The target is a DUF6900 domain-containing protein from Planctomycetota. Its site is a mostly helical surface, edged by a loop near the N-terminus, where aromatic side chains lie among charged ones.

The target sequence: MMSIDKNLITHFDYAEEAEAAQRAGAWPQAAALWRRAADVLRASARQSPETFDLYAKYQAAGEACDAKHRVERIVEDIAKTRLDIPTLRTRKSDRLDFHELSVWILKEALLAAYEAGRDEAH

The starting design, a helical minibinder of 89 residues: GKSEKEEEKEHKELLVEIKVERAIALKELIKEIKKNPDLLKELKKEAEENPDLKRTVEIVEKYYGSIDEIEALLEELKKKGKEIKKELK

Modelled complex:
């Protein structure tokens, strides 16, 4: 008589939900779901090198999603503060989505983004 | 820092690994259900209150008649994993 350990099954579903959230660009949601998958897997009765390896990959996937979110926030902040563009997401309107920029402020924003990326690598 | 190309490779590898592990778990689950068919009935009952189990029940019913299809899927997924490792050299 063998019972089914649901934790060996349900972590896959959280990982699939995390992937779907990631494809939709919902980075904080994806990160939470990757971490939920990791937590469920760790709570499972099966402890092997393979499950520990997968657990670590789930955690790393969550961290990668957090990094993506941080990059989005940095880029949005640069657009707002240096280009006076309130959002880089489309508002589905040429009037709202097209902006006239001098090459000078565009260069400043691009250099700021480059420097932000370099600083994060350290 | 990892390059964007390296991160994409690692993500693709993870997705393949998840599919492999799910297929292995599915095969083991189907074998247990064939030994005791009442387990499927119990799993369906629990799935009424746990949406995560609903997908598992659907997949079990799809593959219940053919473990060979699961084994073929496993071989295809392992081959895909090897191809991903080669693509980003």
């Amino acid at each position: 008589m063998m019972s089914i350990d649901k934790n060996l099954i349900t972590h896959f579903d959280y990982a699939e939900e995390a992937e779907a959230a990631q494809r939709a660009g919902a980075w904080p949601q994806a990160a939470a779901l990757w971490r939920r998958a990791a937590d469920v897997l760790r709570a499972s009765a099966r402890q092997s090198p393979e499950t520990f390896d997968l657990y670590a990959k789930y955690q790393a996937a969550g961290e990668a999603c957090d990094a993506k979110h941080r990059v989005e926030r940095i880029v949005e902040d640069i657009a707002k503060t240096r280009l006076d563009i309130p959002t880089l997401r489309t508002r589905k309107s040429d009037r709202l989505d097209f902006h006239e920029l001098s090459v000078w402020i565009l260069k400043e924003a691009l250099l700021a983004a480059y420097e932000a990326g370099r600083d994060e690598a350290h | 820092g990892k390059s964007e190309k390296e991160e994409e490779k690692e993500h693709k590898e993870l997705l393949v690994e998840i599919k492999v592990e799910r297929a292995i778990a599915l095969k083991e689950l189907i074998k247990e259900i064939k030994k005791n068919p009442d387990l499927l009935k119990e799993l369906k009952k629990e799935a009424e209150e746990n949406p995560d189990l609903k997908r598992t029940v659907e997949i079990v019913e799809k593959y219940y008649g053919s473990i060979d299809e699961i084994e073929a899927l496993l071989e295809e997924l392992k081959k895909k994993g090897k191809e991903i490792k080669k693509e980003l050299k």

Nothing here is measured; every structure and every effect on binding is a computed prediction. Each mutant alters the binder and is compared with the working design, the best one so far.

What does L15R+T56L do, when Leu15 in binder helix 1 rests against target Glu19 and Thr56 in helix 3 against target Ile9?

Computed binding goes down sharply, and the starting design stays. The mutant has no reliable placement, so its contacts cannot be read. One possibility is that position 15 is too sheltered for a charged group, but either mutation could be responsible.

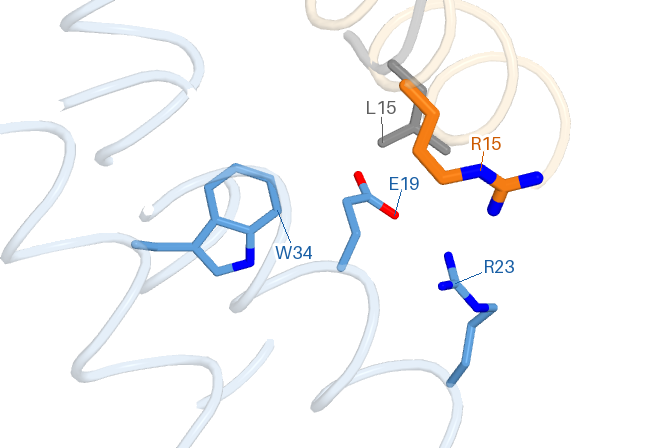
L15R near target Glu19, Arg23 and Trp34, with the old side chain gray, the new one orange and target residues blue. In every panel, a dashed line is a polar contact in that particular model; only those that persist from model to model count as bonds in the text.

How does L15M+K19R fare? Binder Leu15 touches target Glu19, while Lys19, one helical turn along, has no steady partner.

The mutant is predicted to bind more tightly and becomes the working design. Met15 reaches target Trp34 as well as Glu19, and Arg19 forms a salt bridge with target Glu16, which binder Arg55 gives up. Flexible methionine may fit against the ring, and arginine may reach the acid more readily than lysine, though their shares cannot be separated.

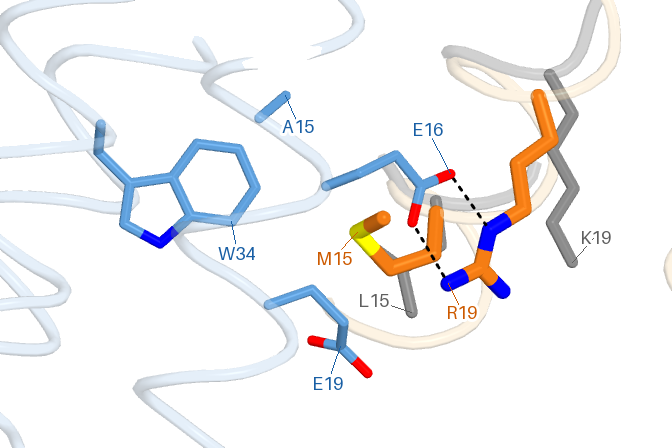
L15M+K19R with target Ala15, Glu16, Glu19 and Trp34.

Binder Glu17 in helix 1 pairs with target Lys57, and Leu53 in helix 3 lies against target Lys6. What follows from E17D+L53Q?

Computed binding is about the same, and the mutant is set aside. Asp17 keeps the salt bridge despite its shorter reach, while Gln53 only grazes target Lys6 and Thr10. The leucine's packing seems to contribute little.

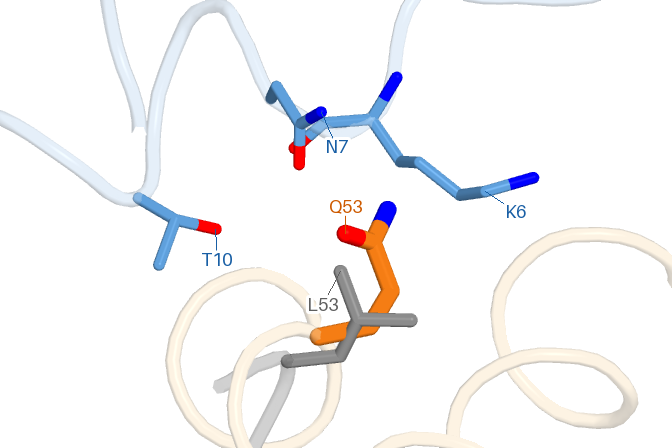
L53Q beside target Lys6, Asn7 and Thr10.

What about I18W+L53D, given that Ile18 in binder helix 1 sits among target Phe12, Ala15, Trp34 and Tyr58, and Leu53 meets target Lys6?

This is a far poorer predicted binder, with no dependable pose, and is dropped. Tryptophan is plausibly too large for the hollow between the target's rings, although the new charge at 53 may also play a part.

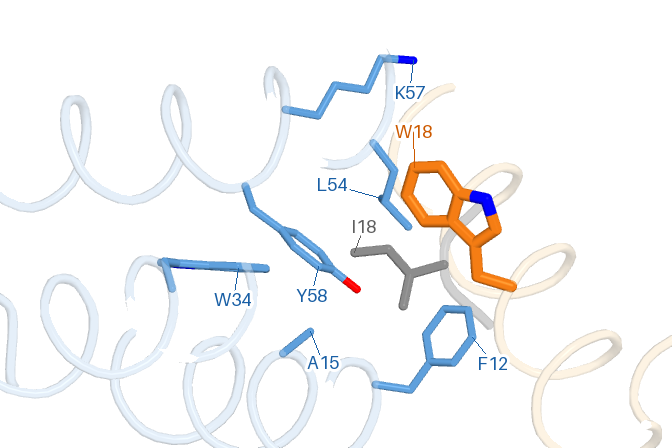
I18W among target Phe12, Ala15, Trp34, Leu54, Lys57 and Tyr58.

In binder helix 1, Glu4 pairs with target Lys68 and Met15 covers target Glu19 and Trp34. How does E4D+M15N compare?

It is predicted to bind much more weakly and is discarded. Asp4 has no steady contact, Asn15 loses target Trp34, and the binder shifts. A short polar amide is probably a poor substitute for methionine beside the ring, and the lost salt bridges to target Lys68 may add to the cost.

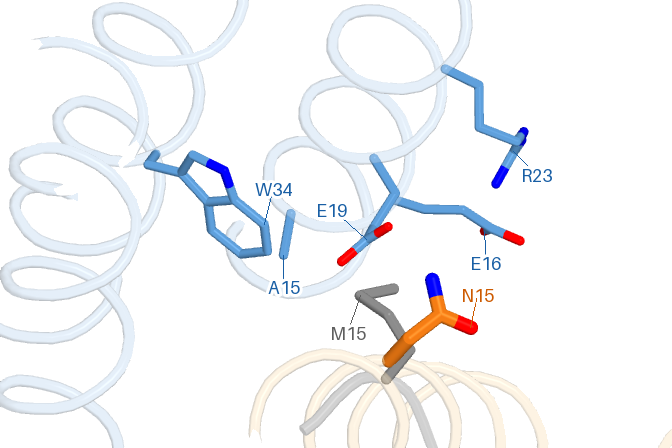
M15N with target Ala15, Glu16, Glu19, Arg23 and Trp34.

What happens with L14F+R22K, both in helix 1? Leu14 leans on target Lys57, while Arg22 touches target Phe12 and pairs with target Asp13.

Computed binding goes up, and both mutations are carried forward. Phe14 nestles among target Trp34, Leu54, Lys57 and Tyr58. Lys22 keeps the arginine's partners, adding target Ile9 and a salt bridge to target Glu16. The ring likely fills this largely nonpolar patch better than leucine, though the lysine may contribute too.

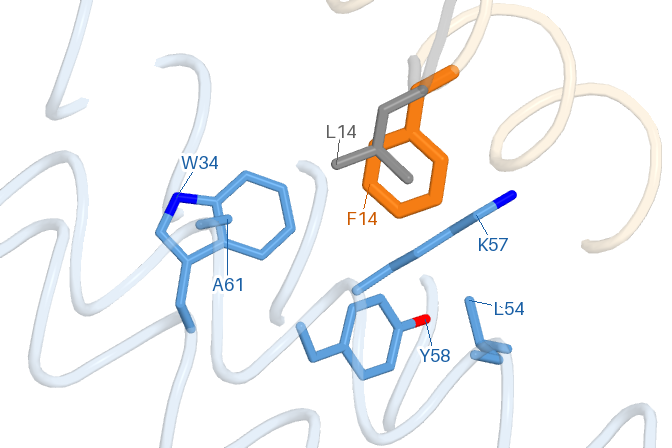
L14F among target Trp34, Leu54, Lys57, Tyr58 and Ala61.

In binder helix 3, Leu53 contacts target Lys6 and Tyr64 has no lasting target contact. What is the effect of L53V+Y64M?

Predicted binding hardly moves, so the working design stands. Val53 just brushes target Asn7, and Met64 finds no partner. Again, leucine at 53 appears dispensable.

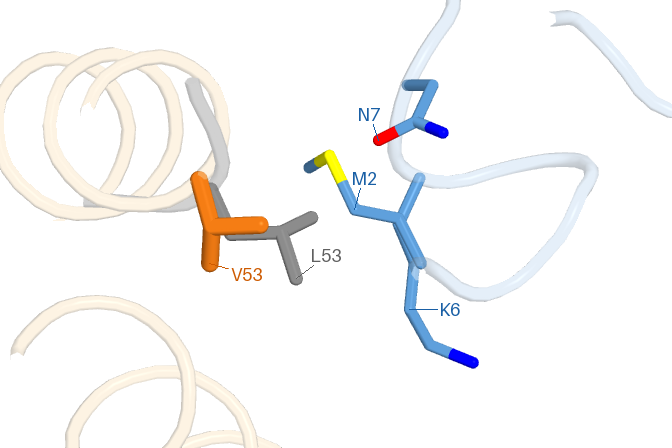
L53V near target Met2, Lys6 and Asn7.

Binder Ile18 now touches target Phe12 and Tyr58, and Arg19 lies along target Glu16 in a salt bridge. Where does I18V+R19Q lead?

The mutant is a poorer predicted binder and is not kept. Val18, one carbon shorter, holds target Phe12 but loses Tyr58, and neutral Gln19 scarcely reaches target Glu16. Either the missing packing or the missing charge pair could explain the drop.

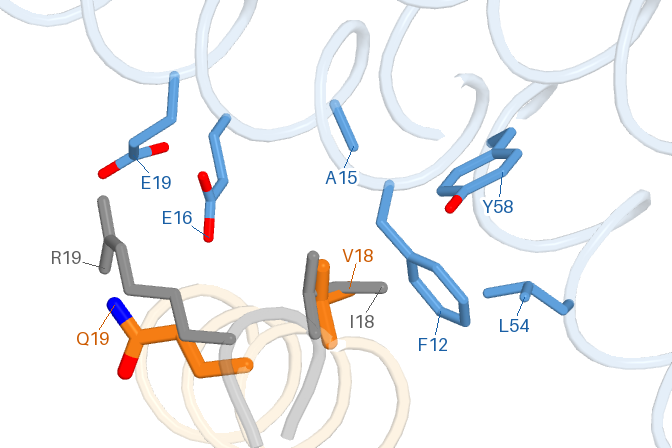
I18V+R19Q with target Phe12, Ala15, Glu16, Glu19, Leu54 and Tyr58.

And what of I18V+E21N, where the second mutation replaces a helix 1 glutamate resting on target Phe12?

Computed binding stays about level, and the working design is retained. Val18 and Asn21 both touch target Phe12. Since valine is tolerated here despite again losing target Tyr58, R19Q is the likelier cause of the previous decline.

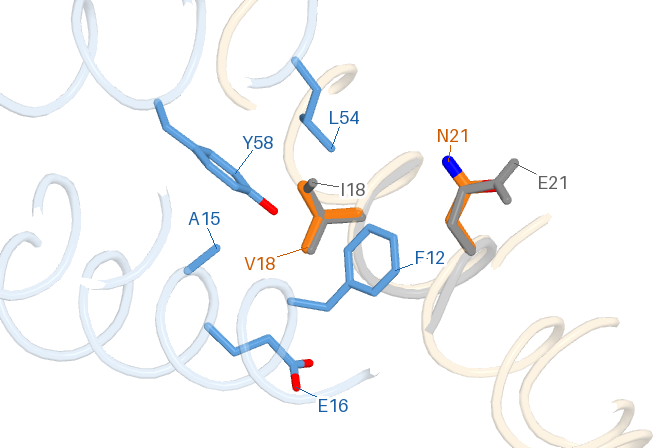
I18V+E21N with target Phe12, Ala15, Glu16, Leu54 and Tyr58.

Binder Arg19 pairs with target Glu16, while Arg55 in helix 3 bridges target Asp13 and Glu17 and touches target Tyr14. What does R19W+R55L bring?

Computed binding goes down, and both arginines stay. Trp19 still contacts and hydrogen bonds to target Glu16, and Leu55 rests on target Asp13, but neither can form a salt bridge. Removing two positive charges opposite this acidic stretch probably accounts for the loss.

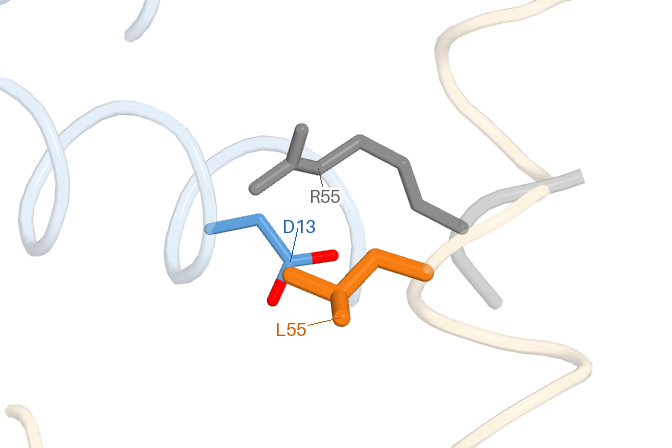
R55L beside target Asp13, with the old binder overlaid on the new pose.

How does E21L+K22E turn out? Both original residues touch target Phe12, and Lys22 also meets target Ile9 and bridges target Asp13 and Glu16.

There is little change in computed binding, and the mutant is passed over. Both new residues still touch target Phe12, but Glu22 faces two acids, which should be unfavorable. New salt bridges from binder Glu8 to target Arg23 and binder Glu17 to target Lys57 might compensate; the contacts do not settle it.

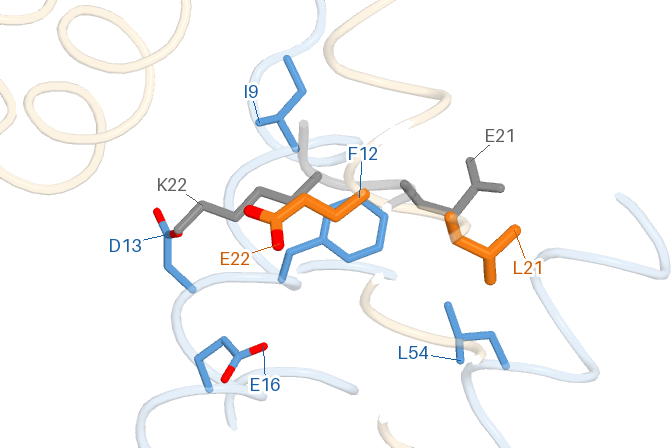
E21L+K22E with target Ile9, Phe12, Asp13, Glu16 and Leu54.

Binder Glu21 lies on target Phe12, and Glu32, farther along helix 1, on target Ile4. What comes of E21L+E32I?

The mutant is predicted to bind about equally well and is not adopted. Leu21 keeps the ring contact, while Ile32 loses steady touch with the target. Extra hydrophobicity at these positions apparently buys little.

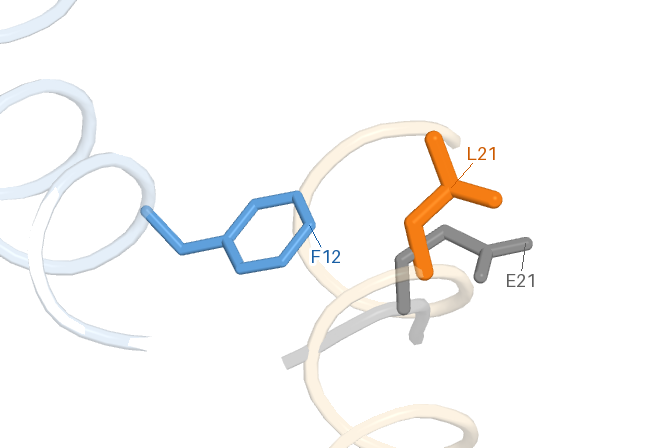
E21L against target Phe12.

What does L29V+D52Y change? Leu29 in helix 1 touches target Ile4, and Asp52 in helix 3 hydrogen bonds to target Thr10 and Tyr14 and pairs with target Arg36.

Predicted binding is much as before, leaving the working design in place. Val29 touches target Ile4 and Ile9. Tyr52 lies across target Asp13, Tyr14 and Glu17, hydrogen bonding to that glutamate. One set of contacts seems to be traded for another of similar worth.

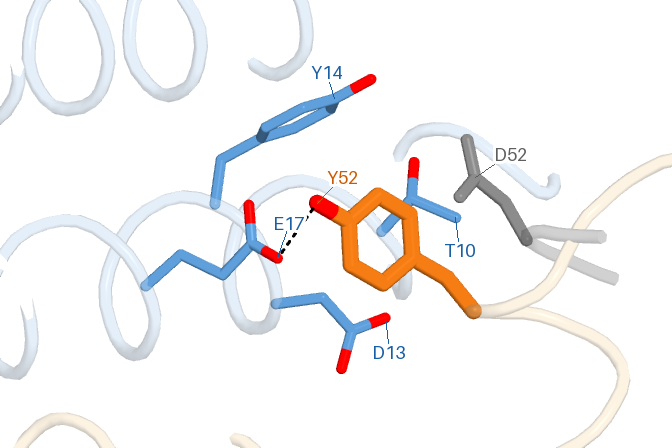
D52Y near target Thr10, Asp13, Tyr14 and Glu17, with the old binder overlaid on the new pose.

His11 in binder helix 1 hydrogen bonds to target Glu19, as Thr56 in helix 3 does to target Thr10. How does H11L+T56M fare?

It is a better predicted binder and takes over as the working design. Leu11 only skims target Glu19, Gln22, Arg23 and Trp34, while Met56 settles against target Lys6 and Ile9. Binder Glu7, Glu8 and Arg19 gain salt bridges to target Lys68, Arg23 and Glu19, respectively. Methionine's nonpolar reach and these pairs may outweigh the lost hydrogen bonds, but neither mutation is tested alone.

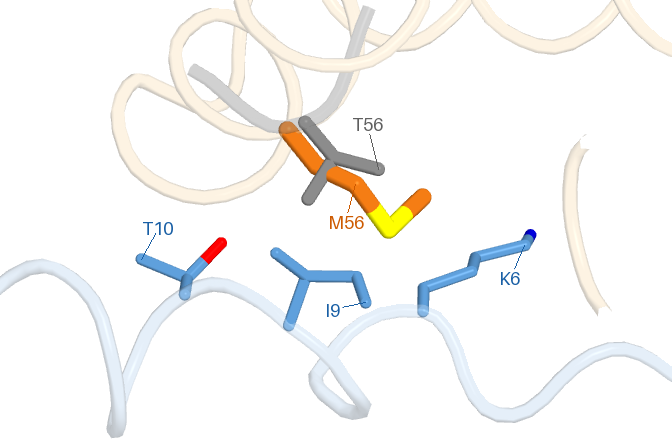
T56M with target Lys6, Ile9 and Thr10.

What results from E21N+L73I, with binder Glu21 on target Phe12 and Leu73 in helix 4 making no steady target contact?

Computed binding is essentially unchanged, and neither mutation is kept. Asn21 maintains the ring contact and Ile73 remains unengaged, consistent with a tolerant position paired with one outside the interface.

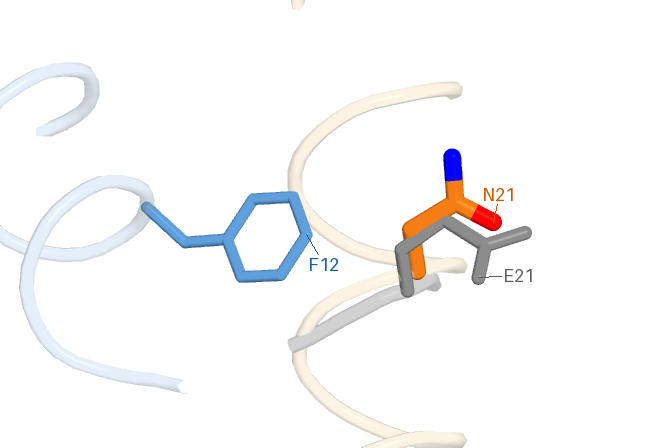
E21N beside target Phe12.

Binder Arg19 now bridges target Glu16 and Glu19, and Glu21 still touches target Phe12. What happens with R19D+E21M?

The mutant is predicted to bind more weakly and is rejected. Asp19 puts a negative charge beside target Glu16, while Met21 touches target Phe12 and Leu54. Since position 21 has accepted other side chains, swapping attraction for repulsion at 19 is the probable cause.

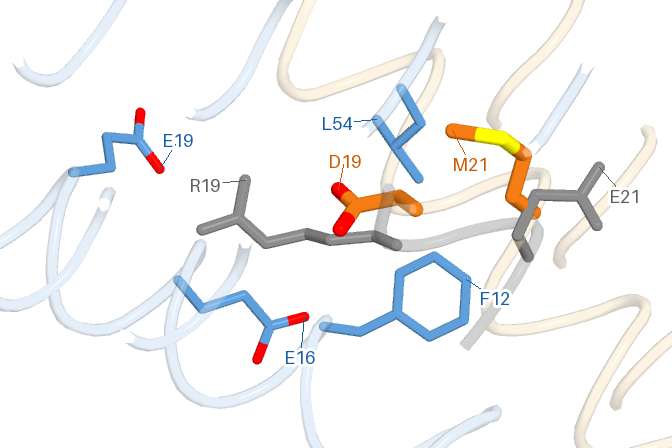
R19D+E21M with target Phe12, Glu16, Glu19 and Leu54.

How does E21N+E32L compare, when binder Glu21 contacts target Phe12 and Glu32 only grazes target Met2?

Computed binding holds roughly steady, and the working design remains. Asn21 stays on the ring and Leu32 lightly brushes target Ile4, suggesting that position 32 is too peripheral to matter much.

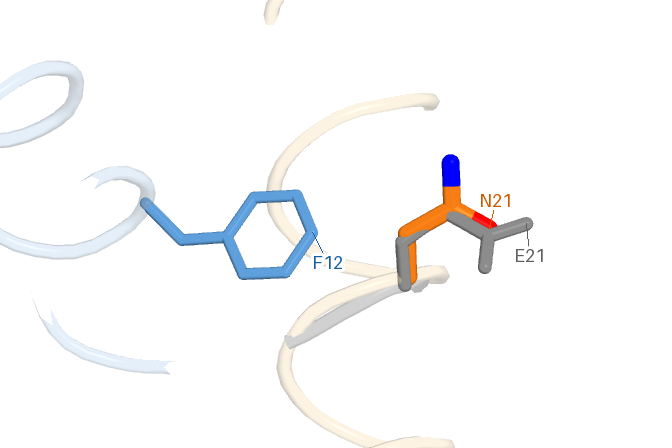
E21N next to target Phe12.

In binder helix 1, Glu8 pairs with target Arg23 and Leu26 makes glancing contact with target Ile9. What does E8K+L26I do?

Computed binding goes down, and the mutant is left behind. Lys8 has no steady partner, while Ile26 remains at the fringe of target Ile9. Reversing the charge opposite an arginine is the likely cost, though a branched side chain at 26 could also disturb nearby packing, as binder Ala25 loses target Leu8.

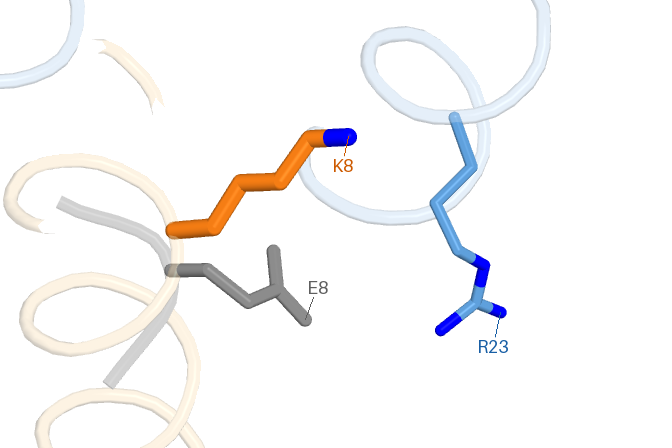
E8K near target Arg23.

The best design overall carries H11L+L14F+L15M+K19R+R22K+T56M. It is predicted to bind far more tightly than the start, with a confidently modelled interface.

Its sequence: GKSEKEEEKELKEFMVEIRVEKAIALKELIKEIKKNPDLLKELKKEAEENPDLKRMVEIVEKYYGSIDEIEALLEELKKKGKEIKKELK

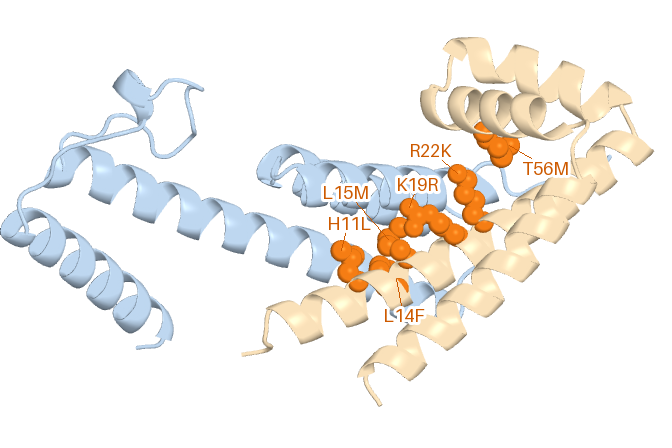
The final complex, with the target pale blue, the binder pale orange and side chains that differ from the start as orange spheres.

Against this target, the predictions favor a binder helix that lays nonpolar side chains along the aromatic patch: phenylalanine at 14 against target Trp34, Leu54 and Tyr58, methionine at 15, and a compact isoleucine or valine at 18 against target Phe12. Around these they favor complementary charges, most clearly arginine at 19 facing target Glu16 and Glu19, and probably glutamate at 8 facing target Arg23. From helix 3, the favored design offers Arg55 to target Asp13 and Glu17, and Met56 to target Lys6 and Ile9.

Binder positions 21 and 32 look permissive, 22 tolerates even a charge reversal in one mutant, 52 accepts tyrosine, and 53 accepts glutamine or valine. Because the mutations come in pairs, single assignments remain inferences, but the predictions disfavor arginine or asparagine at 15, tryptophan at 18, lysine at 8 and loss of the positive charge at 19.